The target is an archaeal peptidyl-tRNA hydrolase: MNSADDEIKFVVVVRKDLGMGVGKIAGQVGHACSTVVWENPDRVANWFKYGNQKKAILKVQSESELIEIIKKAQAYGIITTIIRDAGKTQIEPNTMTCCGFGPDYSTKLDRLTGHLKLL

The starting binder is a nanobody (VHH), numbered sequentially rather than by an antibody scheme: QVQLQESGGGLVQAGGSLRLSCAASRSTDNNININWYRQPPGMQRELVATITSDGSTNYADSVKGRFTISRDRARNTVYLQMNSLKPEDTGVYYCNAEKFVGGGLAIILYWGQGTQVTVSS

Structure prediction before any mutation:
Amino acid sequence: MNSADDEIKFVVVVRKDLGMGVGKIAGQVGHACSTVVWENPDRVANWFKYGNQKKAILKVQSESELIEIIKKAQAYGIITTIIRDAGKTQIEPNTMTCCGFGPDYSTKLDRLTGHLKLL
Amino acid sequence: QVQLQESGGGLVQAGGSLRLSCAASRSTDNNININWYRQPPGMQRELVATITSDGSTNYADSVKGRFTISRDRARNTVYLQMNSLKPEDTGVYYCNAEKFVGGGLAIILYWGQGTQVTVSS
Repeated sequence: MNSADDEIKFVVVVRKDLGMGVGKIAGQVGHACSTVVWENPDRVANWFKYGNQKKAILKVQSESELIEIIKKAQAYGIITTIIRDAGKTQIEPNTMTCCGFGPDYSTKLDRLTGHLKLL
Repeated sequence: QVQLQESGGGLVQAGGSLRLSCAASRSTDNNININWYRQPPGMQRELVATITSDGSTNYADSVKGRFTISRDRARNTVYLQMNSLKPEDTGVYYCNAEKFVGGGLAIILYWGQGTQVTVSS
């Protein structure tokens, strides 16, 4: 594969069904970004150096849709970062709010999330 | 960051035994649970066994009494001892690490590549 033609991005998929306000969404997406960088410095290096930290923020309308994407990510070997809420805004604490996929090559991530709409 | 490599799969007759290994690239002592999953032919992955960071273990009902998960902390390796194997235990066995960060508000999933287990009748 010619790496010069394939961009590196980080995809975050947000549960729109939870009705989170824009500030909460921004915080949860930020959590996904900071966690993947802190925990995986070697894997994110090219995303920083050559990928300009490109991000795509997409949405799903249910937990089951997000779980199916997570399962598919494992088949592709894509690093997955699950973000949960602390429970202050939900009946059940630790509700999954969003999930980060990658950073990885865009063609690989598009197989996983290319059918999803932008938030 | 964690990398996982499974080994120990193979062909074995029903009633036989195998020991699978999951070697981790770094210590799994803190805030990391190790799971074994299996994927039977034509089916979805299913959880087989878990060992938590504090050493607690859990097993799927279908393998209780036959499989034992254990950890060698010095070698950063988790084992799955599989005894009394049956043809229905056939599948690809995957090691999975769940790393809990920030008190569990973030979970990172790491997967190995899998090792084939085939149990002949």

The site combines a target strand, T80 to R84, with a helical face around T35 and E39 and a patch around Q74. The binder's CDR3 pairs with the strand through its backbone, while framework residues reach the periphery. All structures and binding effects here come from prediction, not measurement. Each design modifies the reference, meaning the best design so far.

## Design 1: L105E/L109R

Binder L105 and L109 form backbone hydrogen bonds with target R84 and T80, respectively. L105 also packs against A86, and L109 against T80 and I82. With L105E/L109R, predicted affinity falls sharply. No reliable complex emerges, perhaps because charges replace nonpolar packing at both ends of the paired segment.

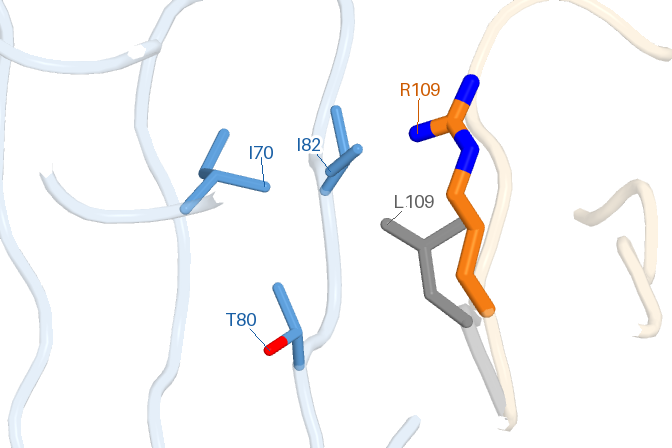
L109R overlaid on the reference pose near target I70, T80 and I82, with the old side chain gray, the new orange and target residues blue. These views use one predicted model apiece and draw its polar contacts as dashes; the text follows the consensus of the predictions, so the two can differ.

## Design 2: K99R/I107S

Binder K99 forms a salt bridge with target E39, while I107 pairs with I82 and rests against R84. K99R/I107S is strongly disfavored by the calculation, and its placement is uncertain. Arginine keeps the charge, so serine's lower bulk and weaker strand preference are the likelier cause.

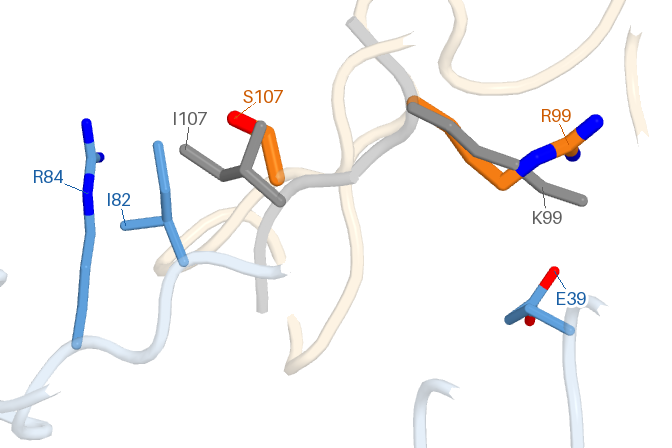
K99R/I107S overlaid on the reference pose near target E39, I82 and R84.

## Design 3: L105G/A106F

Binder L105 contacts target R84 and A86, and A106 sits against T35. L105G/A106F is a much poorer predicted binder, with no convincing pose. Glycine may loosen the strand, or phenylalanine may crowd the helix.

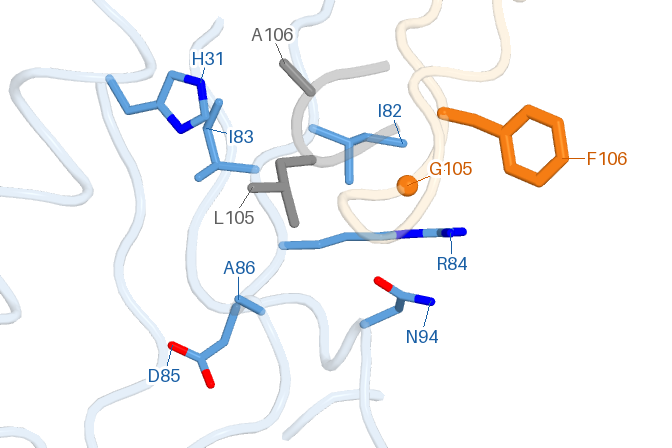
L105G/A106F overlaid on the reference pose near target H31, I83 and R84.

## Design 4: V101K/L109A

Binder V101 leans on target E39, and L109 covers T80 and I82. Computed binding goes far down with V101K/L109A, leaving no trustworthy pose. Lysine could in principle complement E39, but alanine probably gives up too much packing.

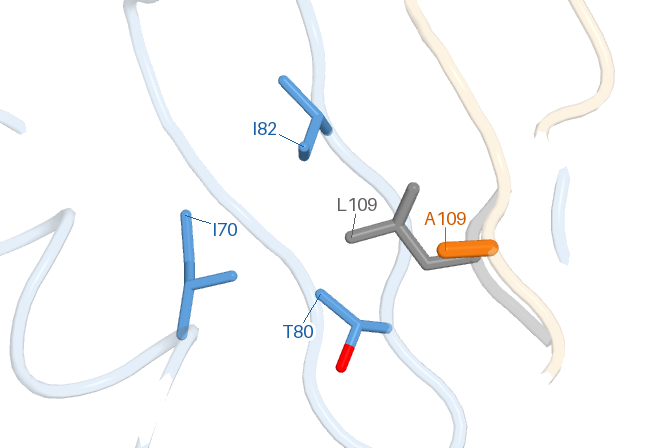
L109A overlaid on the reference pose near target I70, T80 and I82.

## Design 5: G104I/I107V

Binder G104 grazes target R84, which I107 packs against while pairing with I82. G104I/I107V is predicted to diminish binding. I104 reaches target N94 and V107 keeps the pairing, but binder 107 stops packing on R84 and L109 leaves I82. Those losses may outweigh new contacts at target E39 and Q74.

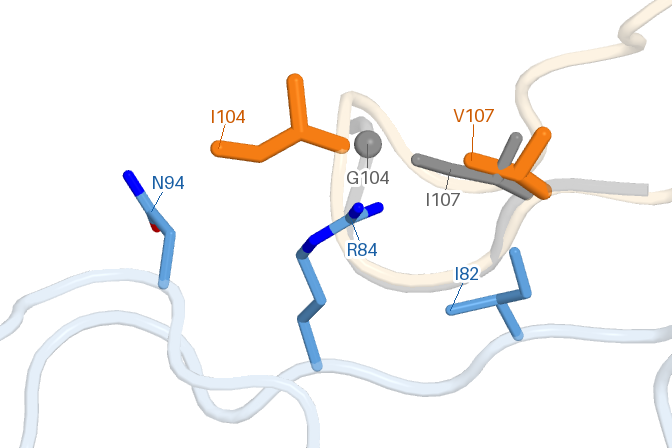
G104I/I107V with target I82, R84 and N94.

## Design 6: L105V/I107V

Binder L105 and I107 pair with target R84 and I82. Predicted affinity falls with L105V/I107V. V105 packs against target H31, V107 only brushes T81 and I82, and both lose their backbone bonds. Since V107 stayed paired in design 5, shortening both residues may be what unsettles the strand.

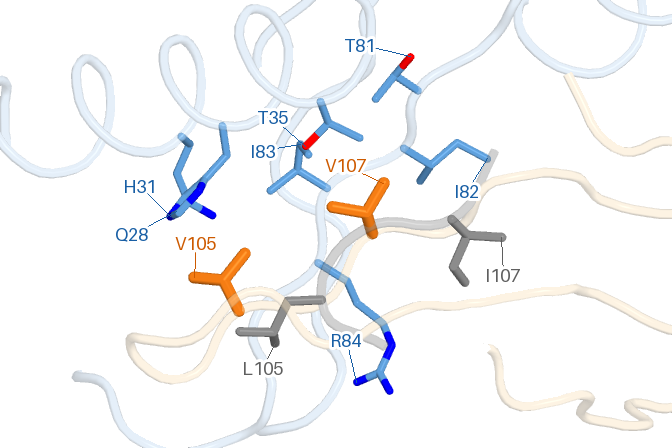
L105V/I107V with target H31, T81, I82 and R84.

## Design 7: L105D/I108R

Binder L105 contacts target R84 and A86, while I108 nestles among T35, E39 and I79. The calculation heavily disfavors L105D/I108R and finds no dependable pose. Arginine may fit poorly in that partly nonpolar space, and aspartate tends to weaken strands.

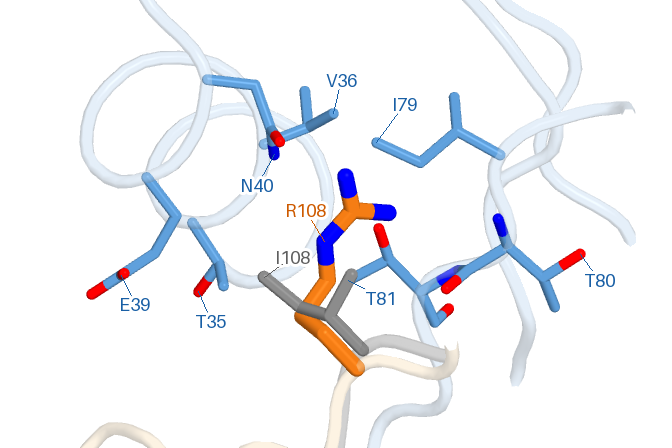
I108R overlaid on the reference pose near target T35, E39 and I79.

## Design 8: V101K/I107L

Binder V101 touches target E39, and I107 contacts I82 and R84. V101K/I107L is predicted to diminish binding greatly, and the complex is poorly defined. Leucine lacks isoleucine's strand-favoring beta branch, though V101K, shared with design 4, could also be responsible.

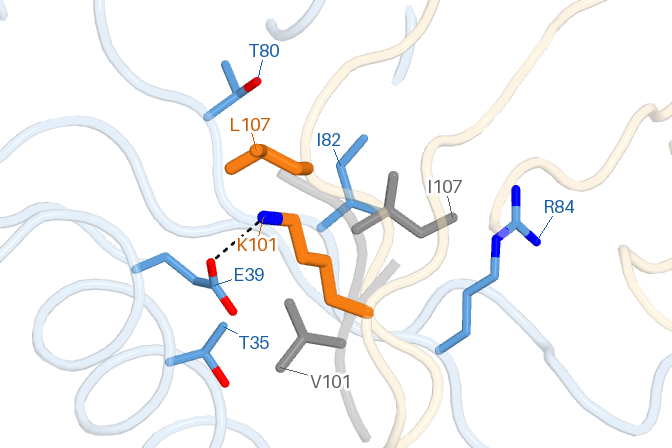
V101K/I107L with target E39, I82 and R84.

## Design 9: I107D/L109I

Binder I107 and L109 pair with target I82 and T80. With I107D/L109I, computed binding drops steeply and no clear pose remains. Any attraction between aspartate and target R84 apparently cannot offset changing these nonpolar strand residues.

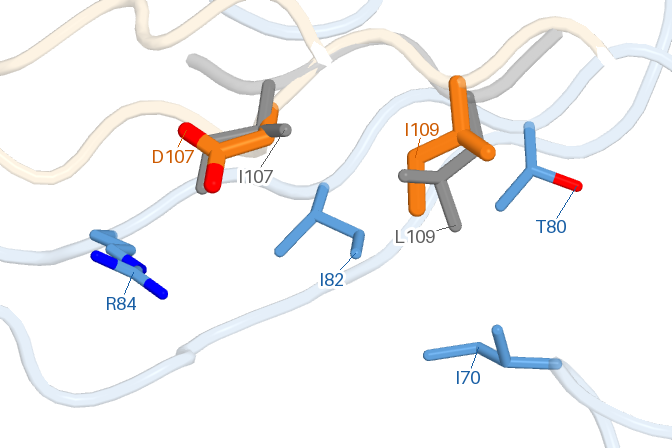
I107D/L109I overlaid on the reference pose near target T80, I82 and R84.

## Design 10: N96Q/L105Y

Binder N96 has no persistent target contact, while L105 pairs with target R84 and packs against A86. Predicted affinity rises with N96Q/L105Y, which becomes the reference.

Y105 keeps the pairing, packs against target H31 and hydrogen-bonds to T35. Q96 just reaches target Q74, whose backbone gains a bond from binder R45, while binder A106 leaves T35. Tyrosine plausibly helps by linking strand and helix, although its effect is not isolated.

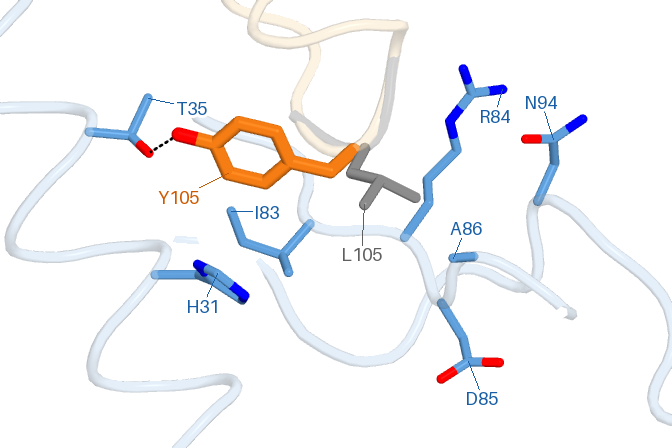
L105Y with target H31, T35 and R84.

## Design 11: Y105K/Y110N

Binder Y105 contacts target H31, T35 and R84, and Y110 hydrogen-bonds to N40 and packs against N40 and I79. Y105K/Y110N is a far poorer predicted binder, without a reliable pose. Losing both rings probably removes too much packing.

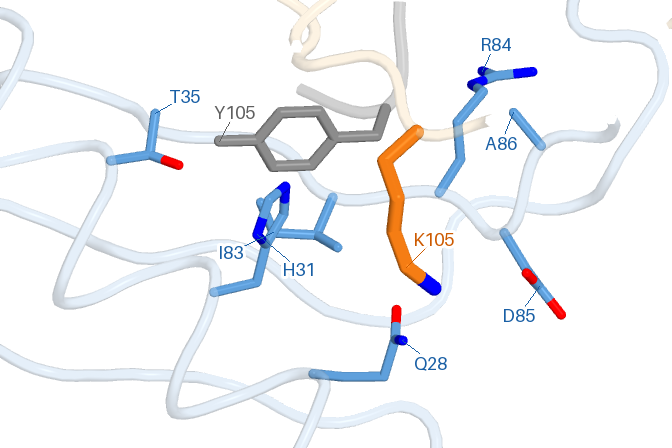
Y105K with target H31, T35 and R84.

## Design 12: S56I/L109F

Binder S56, in CDR2, makes no lasting target contact, while L109 lies over target T80 and I82. S56I/L109F is predicted to boost binding and is carried forward.

F109 retains those contacts and extends to target Q74. Binder Y37 and Q44 now pack against target Q74 and A75, and binder Q3 bonds to D42, although a few contacts lapse, including binder I108 on T35. I56 stays off the interface, so the broader ring at 109 is the likelier contributor.

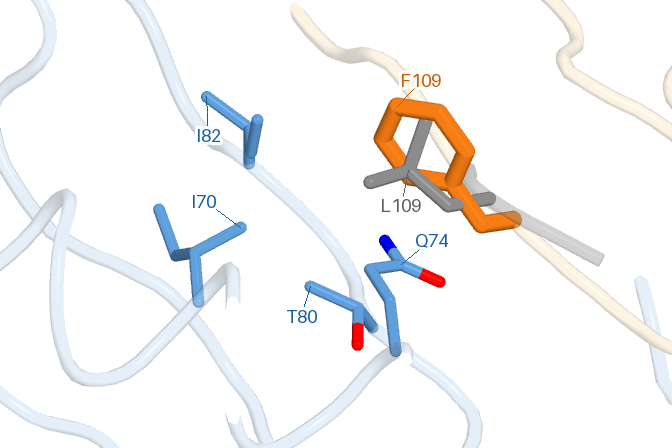
L109F with target I70, Q74, T80 and I82.

## Design 13: Y105F/F109V

Binder Y105 hydrogen-bonds to target T35, and F109 spans Q74, T80 and I82. Computed binding goes down sharply with Y105F/F109V. F105 keeps target H31 and R84 but lacks the hydroxyl for T35. V109 retains only I82, losing the T80 pairing, and the recently gained framework contacts disappear. Both substitutions may contribute.

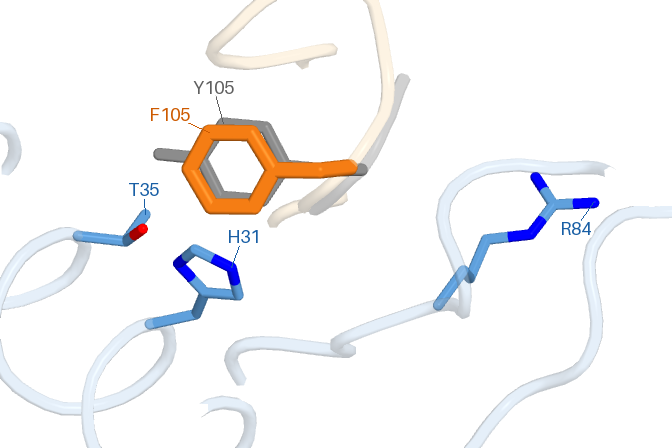
Y105F with target H31, T35 and R84.

## Design 14: I107D/Y110S

Binder I107 contacts target I82 and R84, while Y110 now only skims N40 and I79. I107D/Y110S is strongly disfavored by the calculation, with no credible pose. As in design 9, aspartate in the middle of the strand is the main suspect.

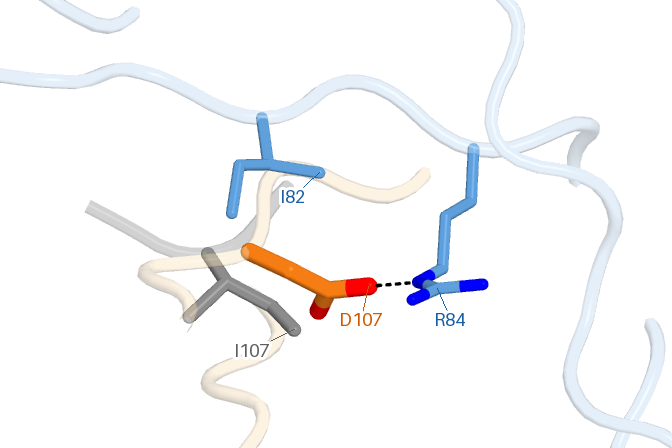
I107D with target I82 and R84.

## Design 15: F100M/Y110T

Binder F100 lightly touches target R84, as Y110 does N40 and I79. F100M/Y110T is a better predicted binder and becomes the reference.

M100 has no consistent contact, and T110 only grazes target N40. Binder Q1 and W111 gain hydrogen bonds with target E39 and I78, while W111's bond to G77 goes, as does packing of I107 on R84 and F109 on Q74. These contacts do not clearly explain the gain.

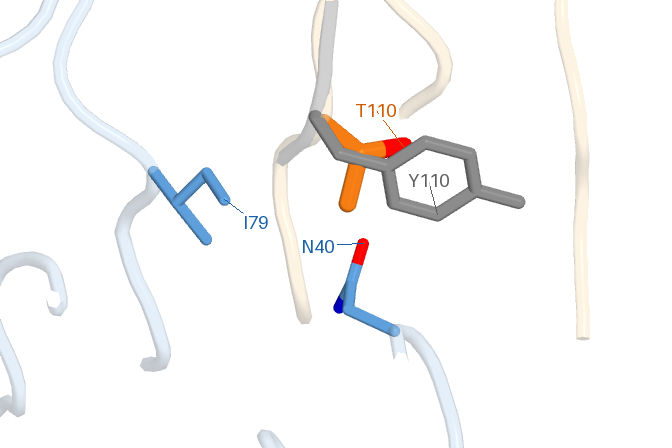
Y110T with target N40 and I79.

## Design 16: G104Y/F109K

The backbone of binder G104 now hydrogen-bonds to target R84, and F109 covers T80 and I82. Predicted affinity plunges with G104Y/F109K, and the pose is unresolved. Lysine probably suits that surface poorly, and tyrosine may restrict the loop.

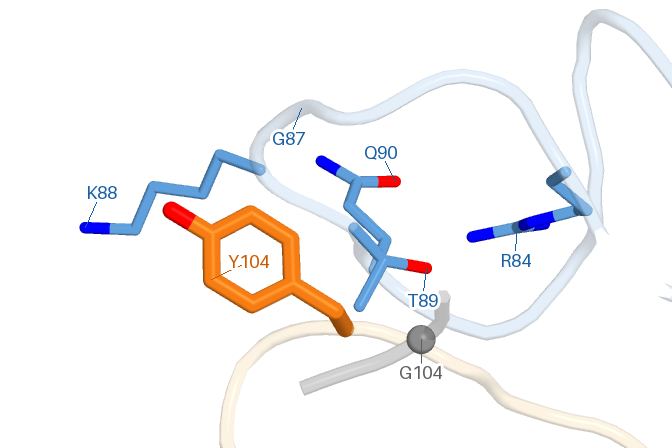
G104Y overlaid on the reference pose near target R84, K88 and T89.

## Design 17: G104D/I107M

Binder G104 and I107 make backbone bonds to target R84 and I82. G104D/I107M is predicted to diminish binding severely, giving no settled pose. Losing glycine's flexibility, isoleucine's branching or both could be the cause.

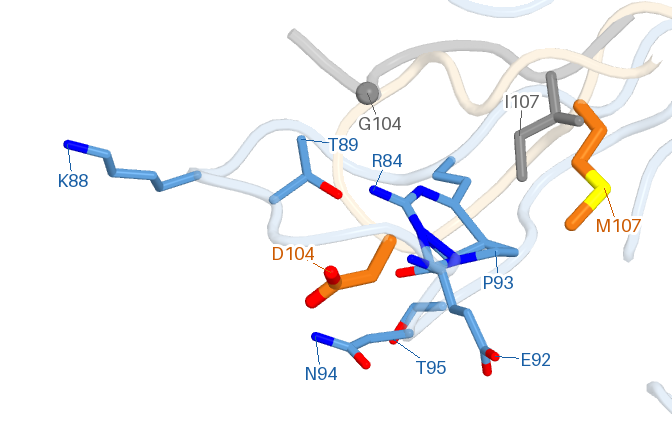
G104D/I107M overlaid on the reference pose near target R84, T89 and N94.

## Design 18: G104E/I107T

Here binder G104 and I107, bonded to target R84 and I82, become G104E/I107T. Computed binding goes down. Beta-branched T107 keeps the pairing and adds a hydrogen bond to R84, but E104 hardly contacts R84 despite their opposite charges. The lost backbone bond at 104 may be part of the cost.

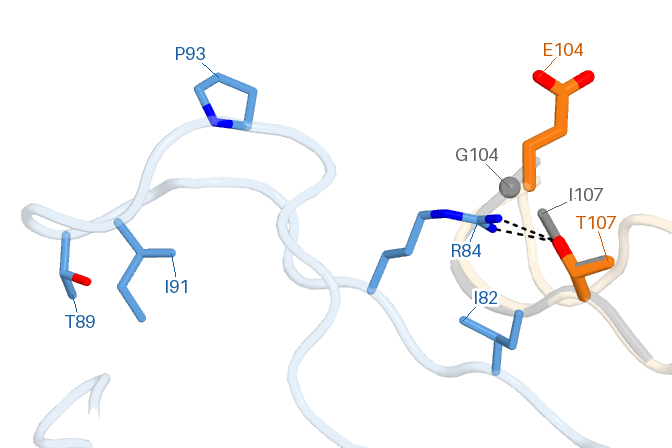
G104E/I107T with target I82 and R84.

## Design 19: I107L/I108S

Binder I107 pairs with target I82, and I108 packs among V36, E39, I79 and T81. The calculation strongly disfavors I107L/I108S and cannot place it reliably. Serine would leave that space underfilled, and leucine may weaken the strand.

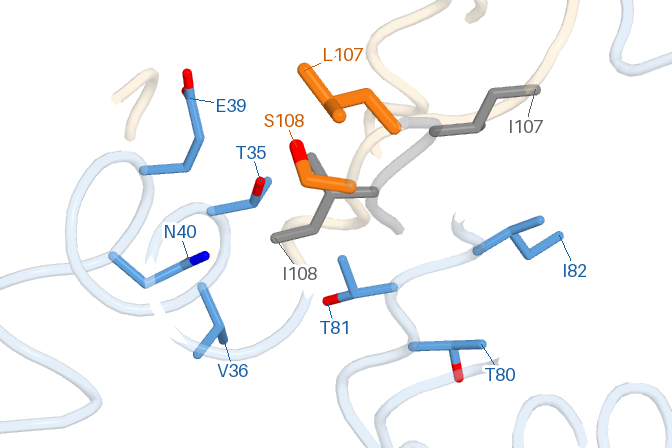
I107L/I108S overlaid on the reference pose near target V36, E39, T81 and I82.

## What the target wants

The best overall is design 15, carrying S56I/N96Q/F100M/L105Y/L109F/Y110T. It is a far better predicted binder than the start, with a confidently modelled interface: QVQLQESGGGLVQAGGSLRLSCAASRSTDNNININWYRQPPGMQRELVATITSDGITNYADSVKGRFTISRDRARNTVYLQMNSLKPEDTGVYYCQAEKMVGGGYAIIFTWGQGTQVTVSS

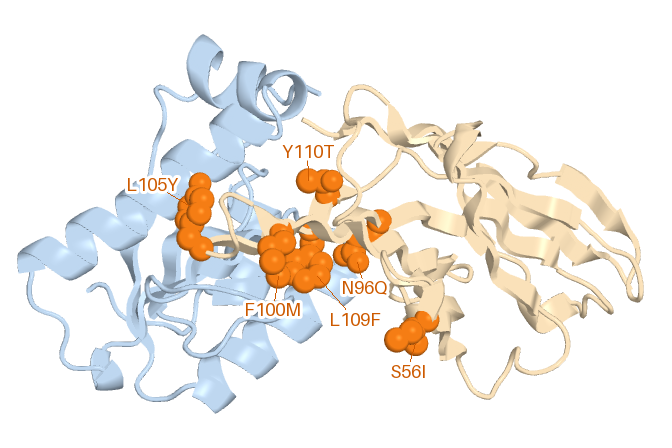
The final complex, with the target pale blue, the binder pale orange and changed side chains as orange spheres.

The predictions favor a CDR3 whose positions 105, 107 and 109 pair with target R84, I82 and T80. They prefer tyrosine at binder 105, reaching target H31 and T35, and phenylalanine at 109, covering T80 and I82. Isoleucine is preferred at 107, where only beta-branched replacements kept a defined pose, and at 108, between helix and strand. Glycine remains the choice at 104, and binder K99 and V101 complement target E39. Binder Q96 and framework Y37, Q44, R45 and W111 engage the target's Q74 to I78 patch, while binder 110 need not be aromatic.

The predictions disfavor charged side chains across binder 104 to 109, even near an opposite charge, and smaller residues at 105 and 107 to 109. Because substitutions always came in pairs, each single-position preference remains an inference.